# Side-chain swaps in a minibinder against a Hymenobacter STAS/SEC14 protein

The surface this binder covered on its target, a STAS/SEC14 domain-containing protein from Hymenobacter, was mostly one helical face, with exposed hydrophobic side chains bordered by polar and charged ones. Nearby loops and a strand completed the patch. All structures and binding effects described here were computed, not measured.

Target sequence: MEASTLPIYFANAAATLREHPDGYAIFEYAPGKRQFTEFQAVLTHLSNLLRTKSLYKILGDQRLMVPFTDEERAWVTAYWLDLTRLRPGALYAAVLLANDVFARLSATQLRYDNKEAALTYRLFENRTEAVAWLRQLG

Starting binder sequence: SGYKLDLSDEDLARRYARIYQLIKKLQKDPGNASLRAQLRAADNEAERRHGTEAAVAVLEDIVERRNQ

Modelled complex:
């Protein structure tokens, strides 16, 4: 089933968030420059979805994403990851690689800054492999 | 996760050095359209020649190196 046919849990100009019936969140970045408050809002909704539905798996679609700003990376590091640490066990994110090398560099820096967090990333070129990995996690 | 960056491969090492220098130049001049295009091309060519895992590993190693 294509992700675009699933109901939207929340969407704004920064991203679209859906729940997949197989028990993972789908977070799809929109193209274009993001407003910081909309970035914060859609990620806060992601944290709420994970908590309220007891999900621990994320399919993060960064293919159209522009680079994270310094402000976005600092906020994720200081606040968003702290919000998710209250969950038992680790979070898992299968990430579809950004097409833009600058976006990939920005995301790589975020992962480096947070390498000790309880969030496990794995990078994929295509959705089929990303979904297969998420399914194998249980 | 199982990929190891092997810089004894001379072609990959040359591409690593090029990408590293372009990133350094862009730190000083981030809006330079010519340098941005050169980095995109260098990354694309590393991916074409060595595969996506190698191109990703190059970027990861550069980030690690620059933040130590």
């Amino acid at each position: 089933m294509e992700a675009s046919t699933l109901p939207i849990y929340f969407a704004n100009a920064a991203a679209t968030l859906r729940e997949h019936p197989d028990g993972y969140a789908i977070f799809e970045y929109a193209p274009g420059k993001r407003q910081f408050t909309e970035f914060q809002a859609v990620l806060t909704h992601l944290s709420n979805l994970l908590r309220t539905k007891s999900l621990y798996k994320i399919l993060g679609d960064q293919r159209l994403m522009v680079p994270f700003t310094d402000e976005e990376r600092a906020w994720v590091t200081a606040y968003w990851l702290d919000l998710t640490r209250l969950r038992p066990g680790a979070l898992y994110a299968a990430v579809l690689l950004a097409n833009d090398v600058f976006a990939r560099l920005s995301a790589t820096q975020l992962r480096y800054d947070n390498k000790e967090a309880a969030l496990t990333y794995r990078l994929f070129e295509n959705r089929t492999e990303a979904v297969a990995w998420l399914r194998q996690l249980g | 996760s199982g990929y190891k960056l092997d810089l004894s491969d001379e072609d990959l090492a040359r591409r690593y050095a090029r990408i590293y220098q372009l990133i350094k130049k862009l730190q000083k001049d981030p809006g330079n359209a010519s340098l941005r295009a050169q980095l995109r091309a260098a990354d694309n060519e590393a991916e074409r020649r060595h595969g996506t895992e190698a191109a990703v590993a190059v970027l990861e190693d550069i980030v690690e190196r620059r933040n130590q």

The binder had 68 residues in three helices and their loops, so every higher residue number below belongs to the target. Helices 1 and 2 gathered around target V101, F102 and L105, while helix 3 ran from L97 and E125 along to Q109 and Y112. Each variant was built on the running best and compared with it.

## L59F

Swapping L59 in helix 3 for phenylalanine decreased predicted affinity. Leucine had rested against target V101 and L105. The ring kept both and reached R104, while binder R40 picked up V101 and V56 picked up L123. Those additions did not explain the loss, though a flat, rigid ring may have fitted less comfortably than leucine.

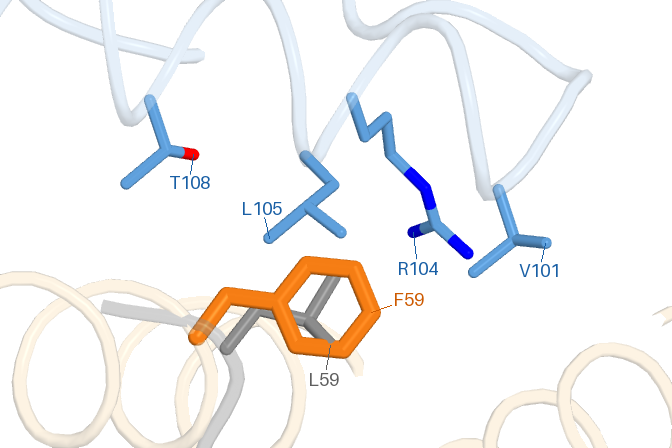
L59F, with the old side chain gray, the new one orange, and target V101, R104, L105 and T108 blue. Only one of the repeated predictions is pictured each time, with dashes for its possible hydrogen bonds; the text goes by what most predictions agree on, which may be fewer bonds.

## N67K

With N67K, at the end of helix 3, computed binding went down sharply. Asparagine had hydrogen-bonded to target Q109 and leaned on Y112. Lysine kept Y112 but traded the hydrogen bond for a salt bridge to D113. Salt bridges also appeared elsewhere, so the short amide's fit to Q109 was perhaps worth more than exposed charge pairs.

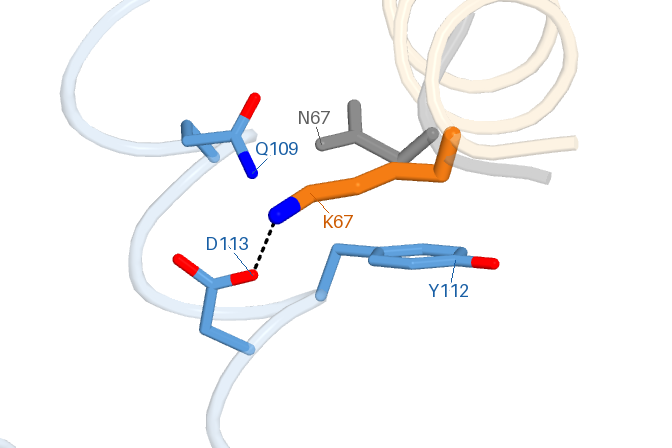
N67K beside target Q109, Y112 and D113.

## L59Y and E64H

Together, L59Y and E64H made the modelled interaction much weaker. In helix 3, L59 had covered target V101 and L105, and E64 had lain against Y112. The variant could not be placed reliably. Burying a tyrosine hydroxyl might have been costly, but the two swaps were not tested separately.

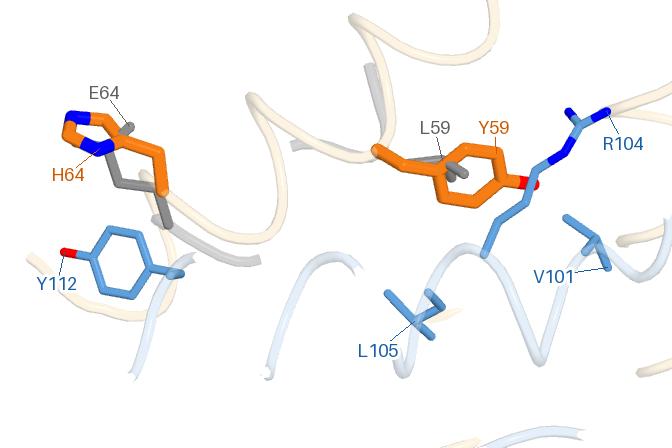
L59Y and E64H with target V101, R104, L105 and Y112.

## R40Y

Predicted affinity decreased greatly with R40Y in helix 2. Arginine had formed a salt bridge with target D100 and touched F102. Tyrosine hydrogen-bonded to D100 and contacted V101 and F102, but carried no charge. The likely lesson was that a neutral hydrogen bond could not replace this particular ion pair.

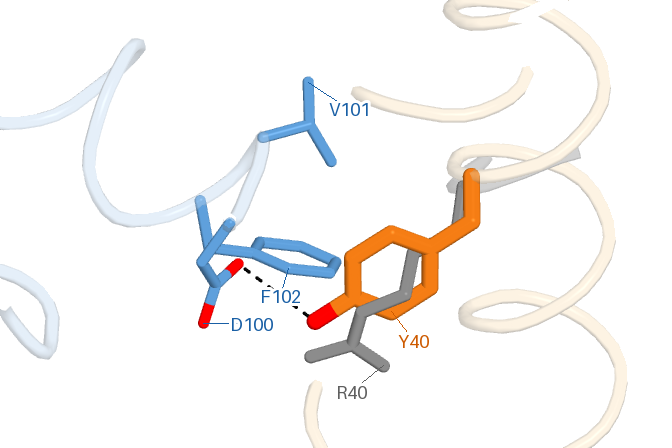
R40Y next to target D100, V101 and F102.

## V63H and N67M

The helix 3 pair V63H and N67M sent computed binding far down. Valine had nestled among target T108, Q109 and Y112, with N67 hydrogen-bonding to Q109. No dependable binding arrangement emerged afterwards. Histidine is bulkier and more polar than valine, and methionine lacks the amide, so either could have contributed.

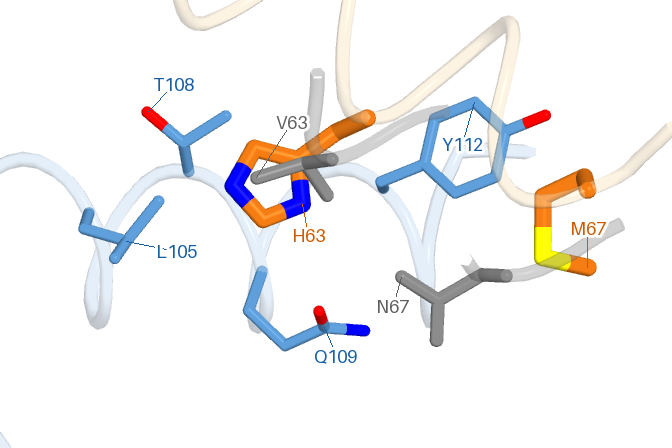
V63H and N67M with target L105, T108, Q109 and Y112.

## L39H

The modelled interaction got much weaker when L39H was made in helix 2. Leucine had sat against target V101 and F102, and the variant's position on the target was uncertain. A polar imidazole probably made a poor partner for those greasy side chains, which offer nothing to replace its hydrogen bonds to water.

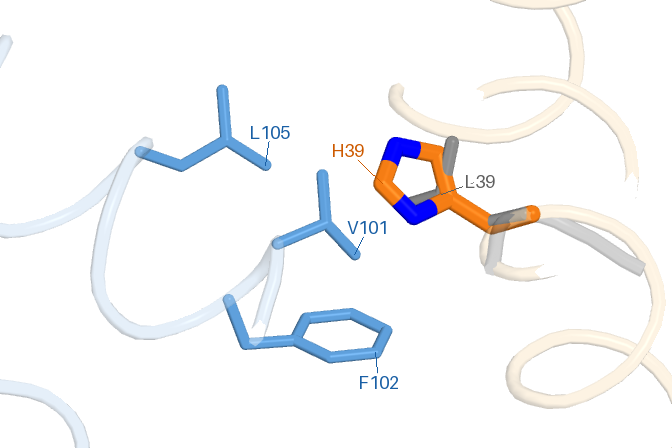
L39H, overlaid on the earlier design's pose, with target V101, F102 and L105.

## V56R

V56R in helix 3 brought a large decrease in predicted affinity. Valine had touched target L97, whereas arginine touched both L97 and L123. The longer reach came with no salt bridge, suggesting that the cost lay in holding an unpaired charge beside leucines.

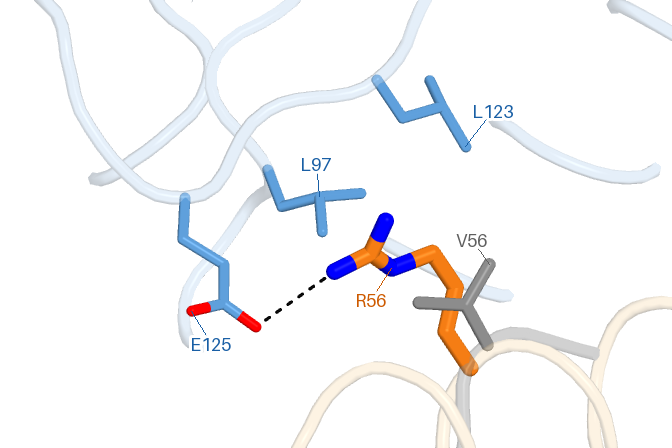
V56R near target L97, L123 and E125.

## G2D and N32H

Computed binding went up substantially with the loop swaps G2D and N32H, and both were carried forward in the new running best. Neither position made a lasting target contact before or after. Elsewhere, binder E47 lost its unfavorable closeness to target E125 and formed a salt bridge with R104, while R40 gained V101 and L59 gained R104. The effect seemed indirect, perhaps a small change in how the helices sat, and could not be assigned to either swap.

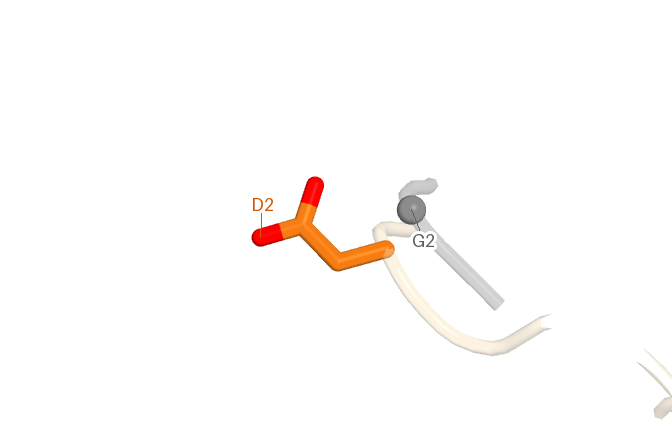
G2D, with no target residue near enough to draw.

## L59F alongside D2 and H32

On this new background, L59F made the modelled interaction far weaker. Leucine already reached target V101, R104 and L105, so the ring added no partner, and binder E47 again lay close to the like-charged target E125. Both phenylalanine results were consistent with a site better shaped for leucine.

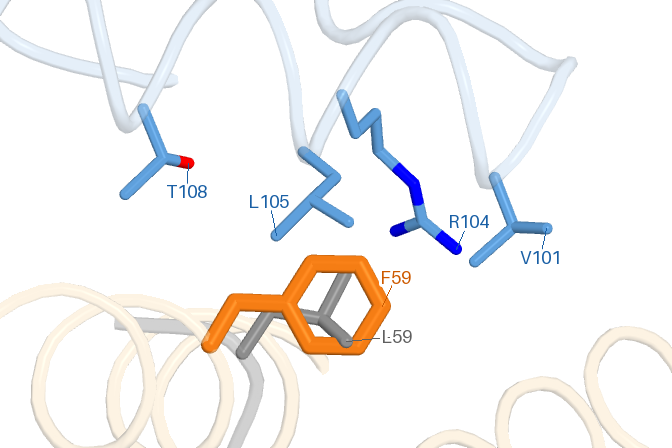
L59F among target V101, R104, L105 and T108.

## E60H and V63T

Combining E60H with V63T in helix 3 decreased predicted affinity markedly. Histidine only grazed target T108, where glutamate had rested. Threonine retained T108 and Q109 but lost Y112, and binder R40 lost V101. Threonine resembles valine with a hydroxyl replacing a methyl, so reduced hydrophobic contact was plausible, although E60H may have mattered as much.

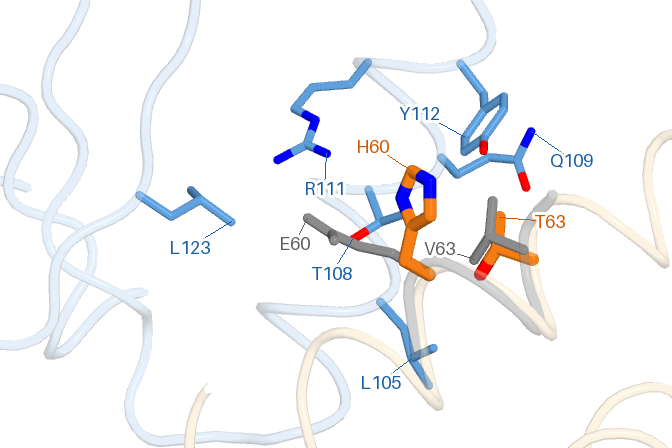
V63T and E60H with target L105, T108, Q109, R111, Y112 and L123.

## E64P and R66A

After E64P and R66A, late in helix 3, computed binding went down. Proline still met target Y112, and position 66 had no persistent partner either way. Binder D2 gained a salt bridge to R122, and E60 bonded to T108 and R111. However, L39 lost V101, and both E47 and L59 lost R104. Proline lacks a backbone NH and may have distorted the helix, though its effect was not isolated.

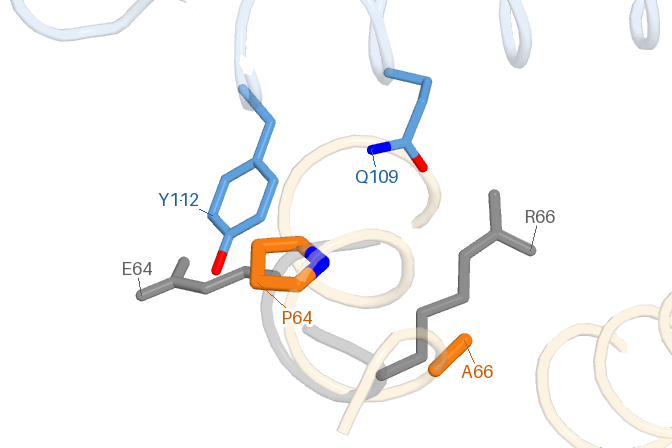
E64P and R66A beside target Q109 and Y112.

## E60M and E64L

A much weaker modelled interaction followed E60M and E64L in helix 3. Methionine kept target T108 and added R111, and leucine stayed on Y112, so the contacts offered little explanation. Removing negative charge near R111, or leaving hydrophobic side chains partly exposed, might have been responsible.

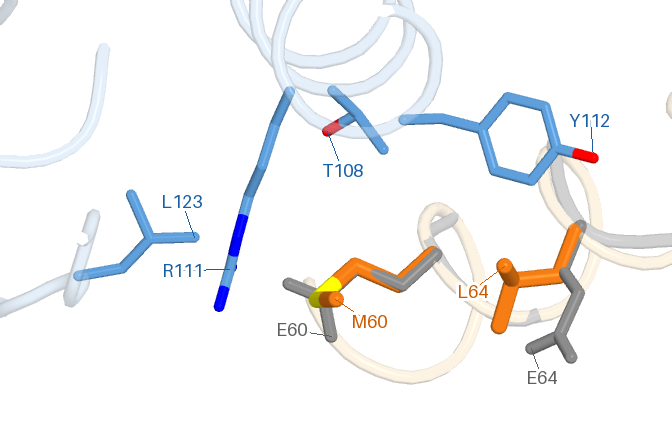
E60M and E64L with target T108, R111, Y112 and L123.

## L39S and L59Q

L39S in helix 2 plus L59Q in helix 3 decreased predicted affinity steeply. Between them, the leucines had covered target V101, F102, R104 and L105. The variant found no trustworthy placement, as might be expected after making the hydrophobic center of the interface polar.

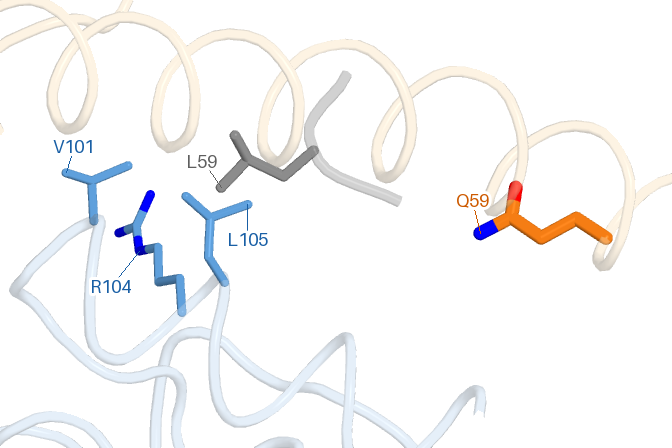
L59Q, superimposed on the earlier design's pose, with target V101, R104 and L105.

## I23M and V63A

Computed binding dropped a long way with I23M in helix 1 and V63A in helix 3. Isoleucine had contacted target L105, and valine T108, Q109 and Y112. The new arrangement was too uncertain to read. Alanine may have left a gap, or flexible methionine may have supported L105 less well.

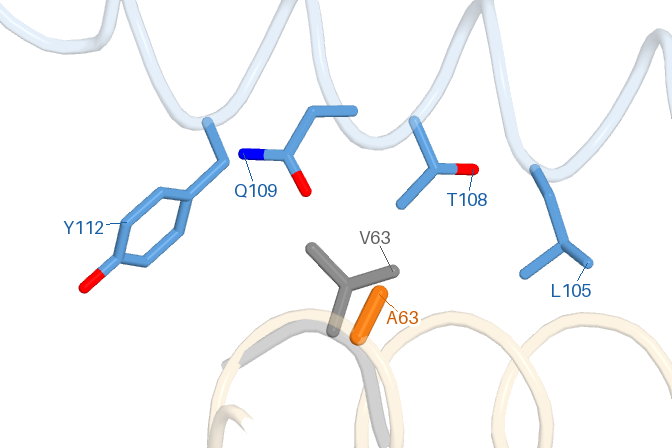
V63A, laid over the earlier design's pose, with target L105, T108, Q109 and Y112.

## R48K and R66L

With R48K in helix 2 and R66L in helix 3, the modelled interaction became far weaker. Neither position consistently touched the target before or after, yet the binder adopted a different pose. Direct contacts did not account for this.

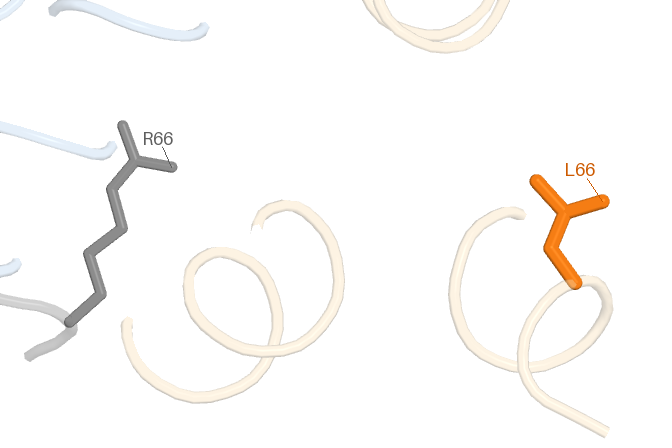
R66L, with the old binder laid onto the new pose and no target residue close enough to draw.

## D43Y

Predicted affinity increased with D43Y in helix 2, which joined D2 and H32 in the running best. Aspartate had touched target V101 and formed a salt bridge with R104. Tyrosine kept V101, lay against R104 and hydrogen-bonded to it, although binder R40 lost V101. Since binder E47 still paired with R104, the charge at position 43 may have been dispensable, leaving a broad aromatic surface more useful.

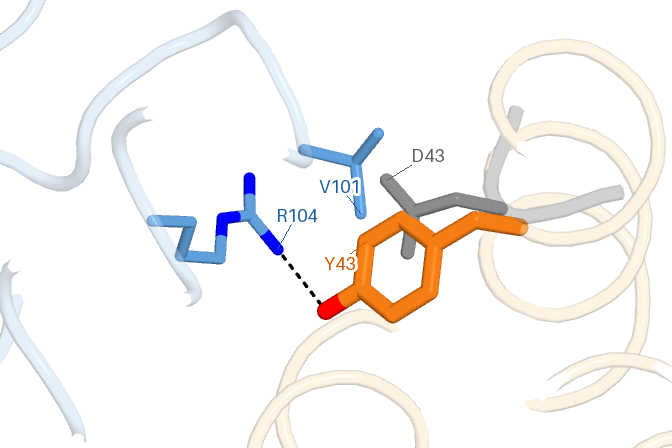
D43Y beside target V101 and R104.

## L39Y and E47W

The helix 2 swaps L39Y and E47W drove computed binding down heavily. L39 had contacted target V101 and F102, and E47 had supplied the salt bridge to R104. No reliable pose was found. Crowding at position 39 and the missing charge at 47 were both plausible causes.

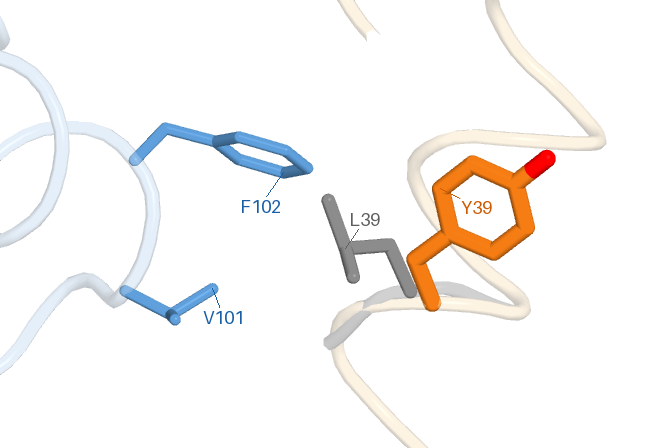
L39Y with target V101 and F102.

## R66I

R66I in helix 3 left predicted affinity essentially unchanged and was not kept. In the running best, R66 now hydrogen-bonded to target Q109, whereas isoleucine made no regular contact. That bond apparently added little, possibly because binder N67 also engaged Q109.

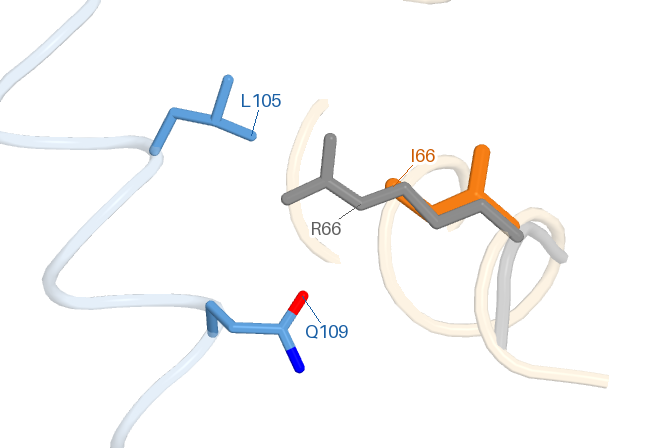
R66I near target L105 and Q109.

## V63H and E64W

Pairing V63H with E64W in helix 3 weakened the modelled interaction greatly. Histidine retained valine's partners, target T108, Q109 and Y112, but tryptophan lost glutamate's contact with Y112. Binder L39 also lost V101 and R66 its bond to Q109, while R40 gained V101 and E60 a salt bridge to R111. The added bulk may have shifted the binder, with neither swap's share established.

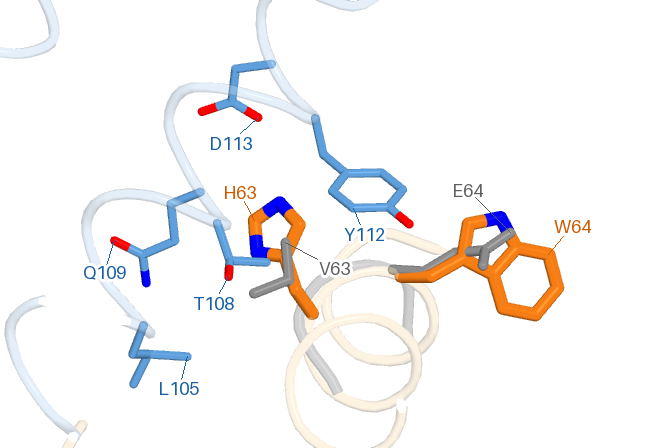
V63H and E64W with target L105, T108, Q109, Y112 and D113.

## The resulting design

The best design overall carried G2D, N32H and D43Y. Its predicted affinity was far higher than the starting binder's, and its interface was modelled with confidence.

Final binder sequence: SDYKLDLSDEDLARRYARIYQLIKKLQKDPGHASLRAQLRAAYNEAERRHGTEAAVAVLEDIVERRNQ

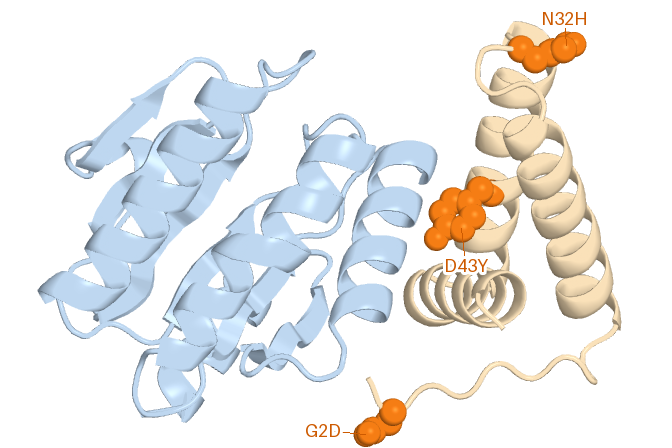
The whole final complex, with the target pale blue, the binder pale orange and side chains that differ from the start as orange spheres.

## What this target wants from a binder

The predictions favored a center of aliphatic side chains: binder L39 and L59 over target V101, F102 and L105, flanked by I23 and L26, with V56 on L97. Valine also appeared to suit position 63, against T108, Q109 and Y112, although it was only ever changed alongside another residue.

Around that center, they favored specific polar partners: arginine at binder position 40 for target D100, asparagine at 67 for Q109, and tyrosine at 43 beside glutamate at 47 for R104. The loop pair D2 and H32 raised computed binding without steady target contacts of its own.

The swaps to avoid, on these predictions, were histidine at binder position 39, an aromatic ring at 59, arginine at 56, and those that gave up the R40 salt bridge or the N67 hydrogen bond. Extra contacts alone were a poor guide. The aromatic swap that helped, D43Y, added packing while its target partner kept a salt bridge.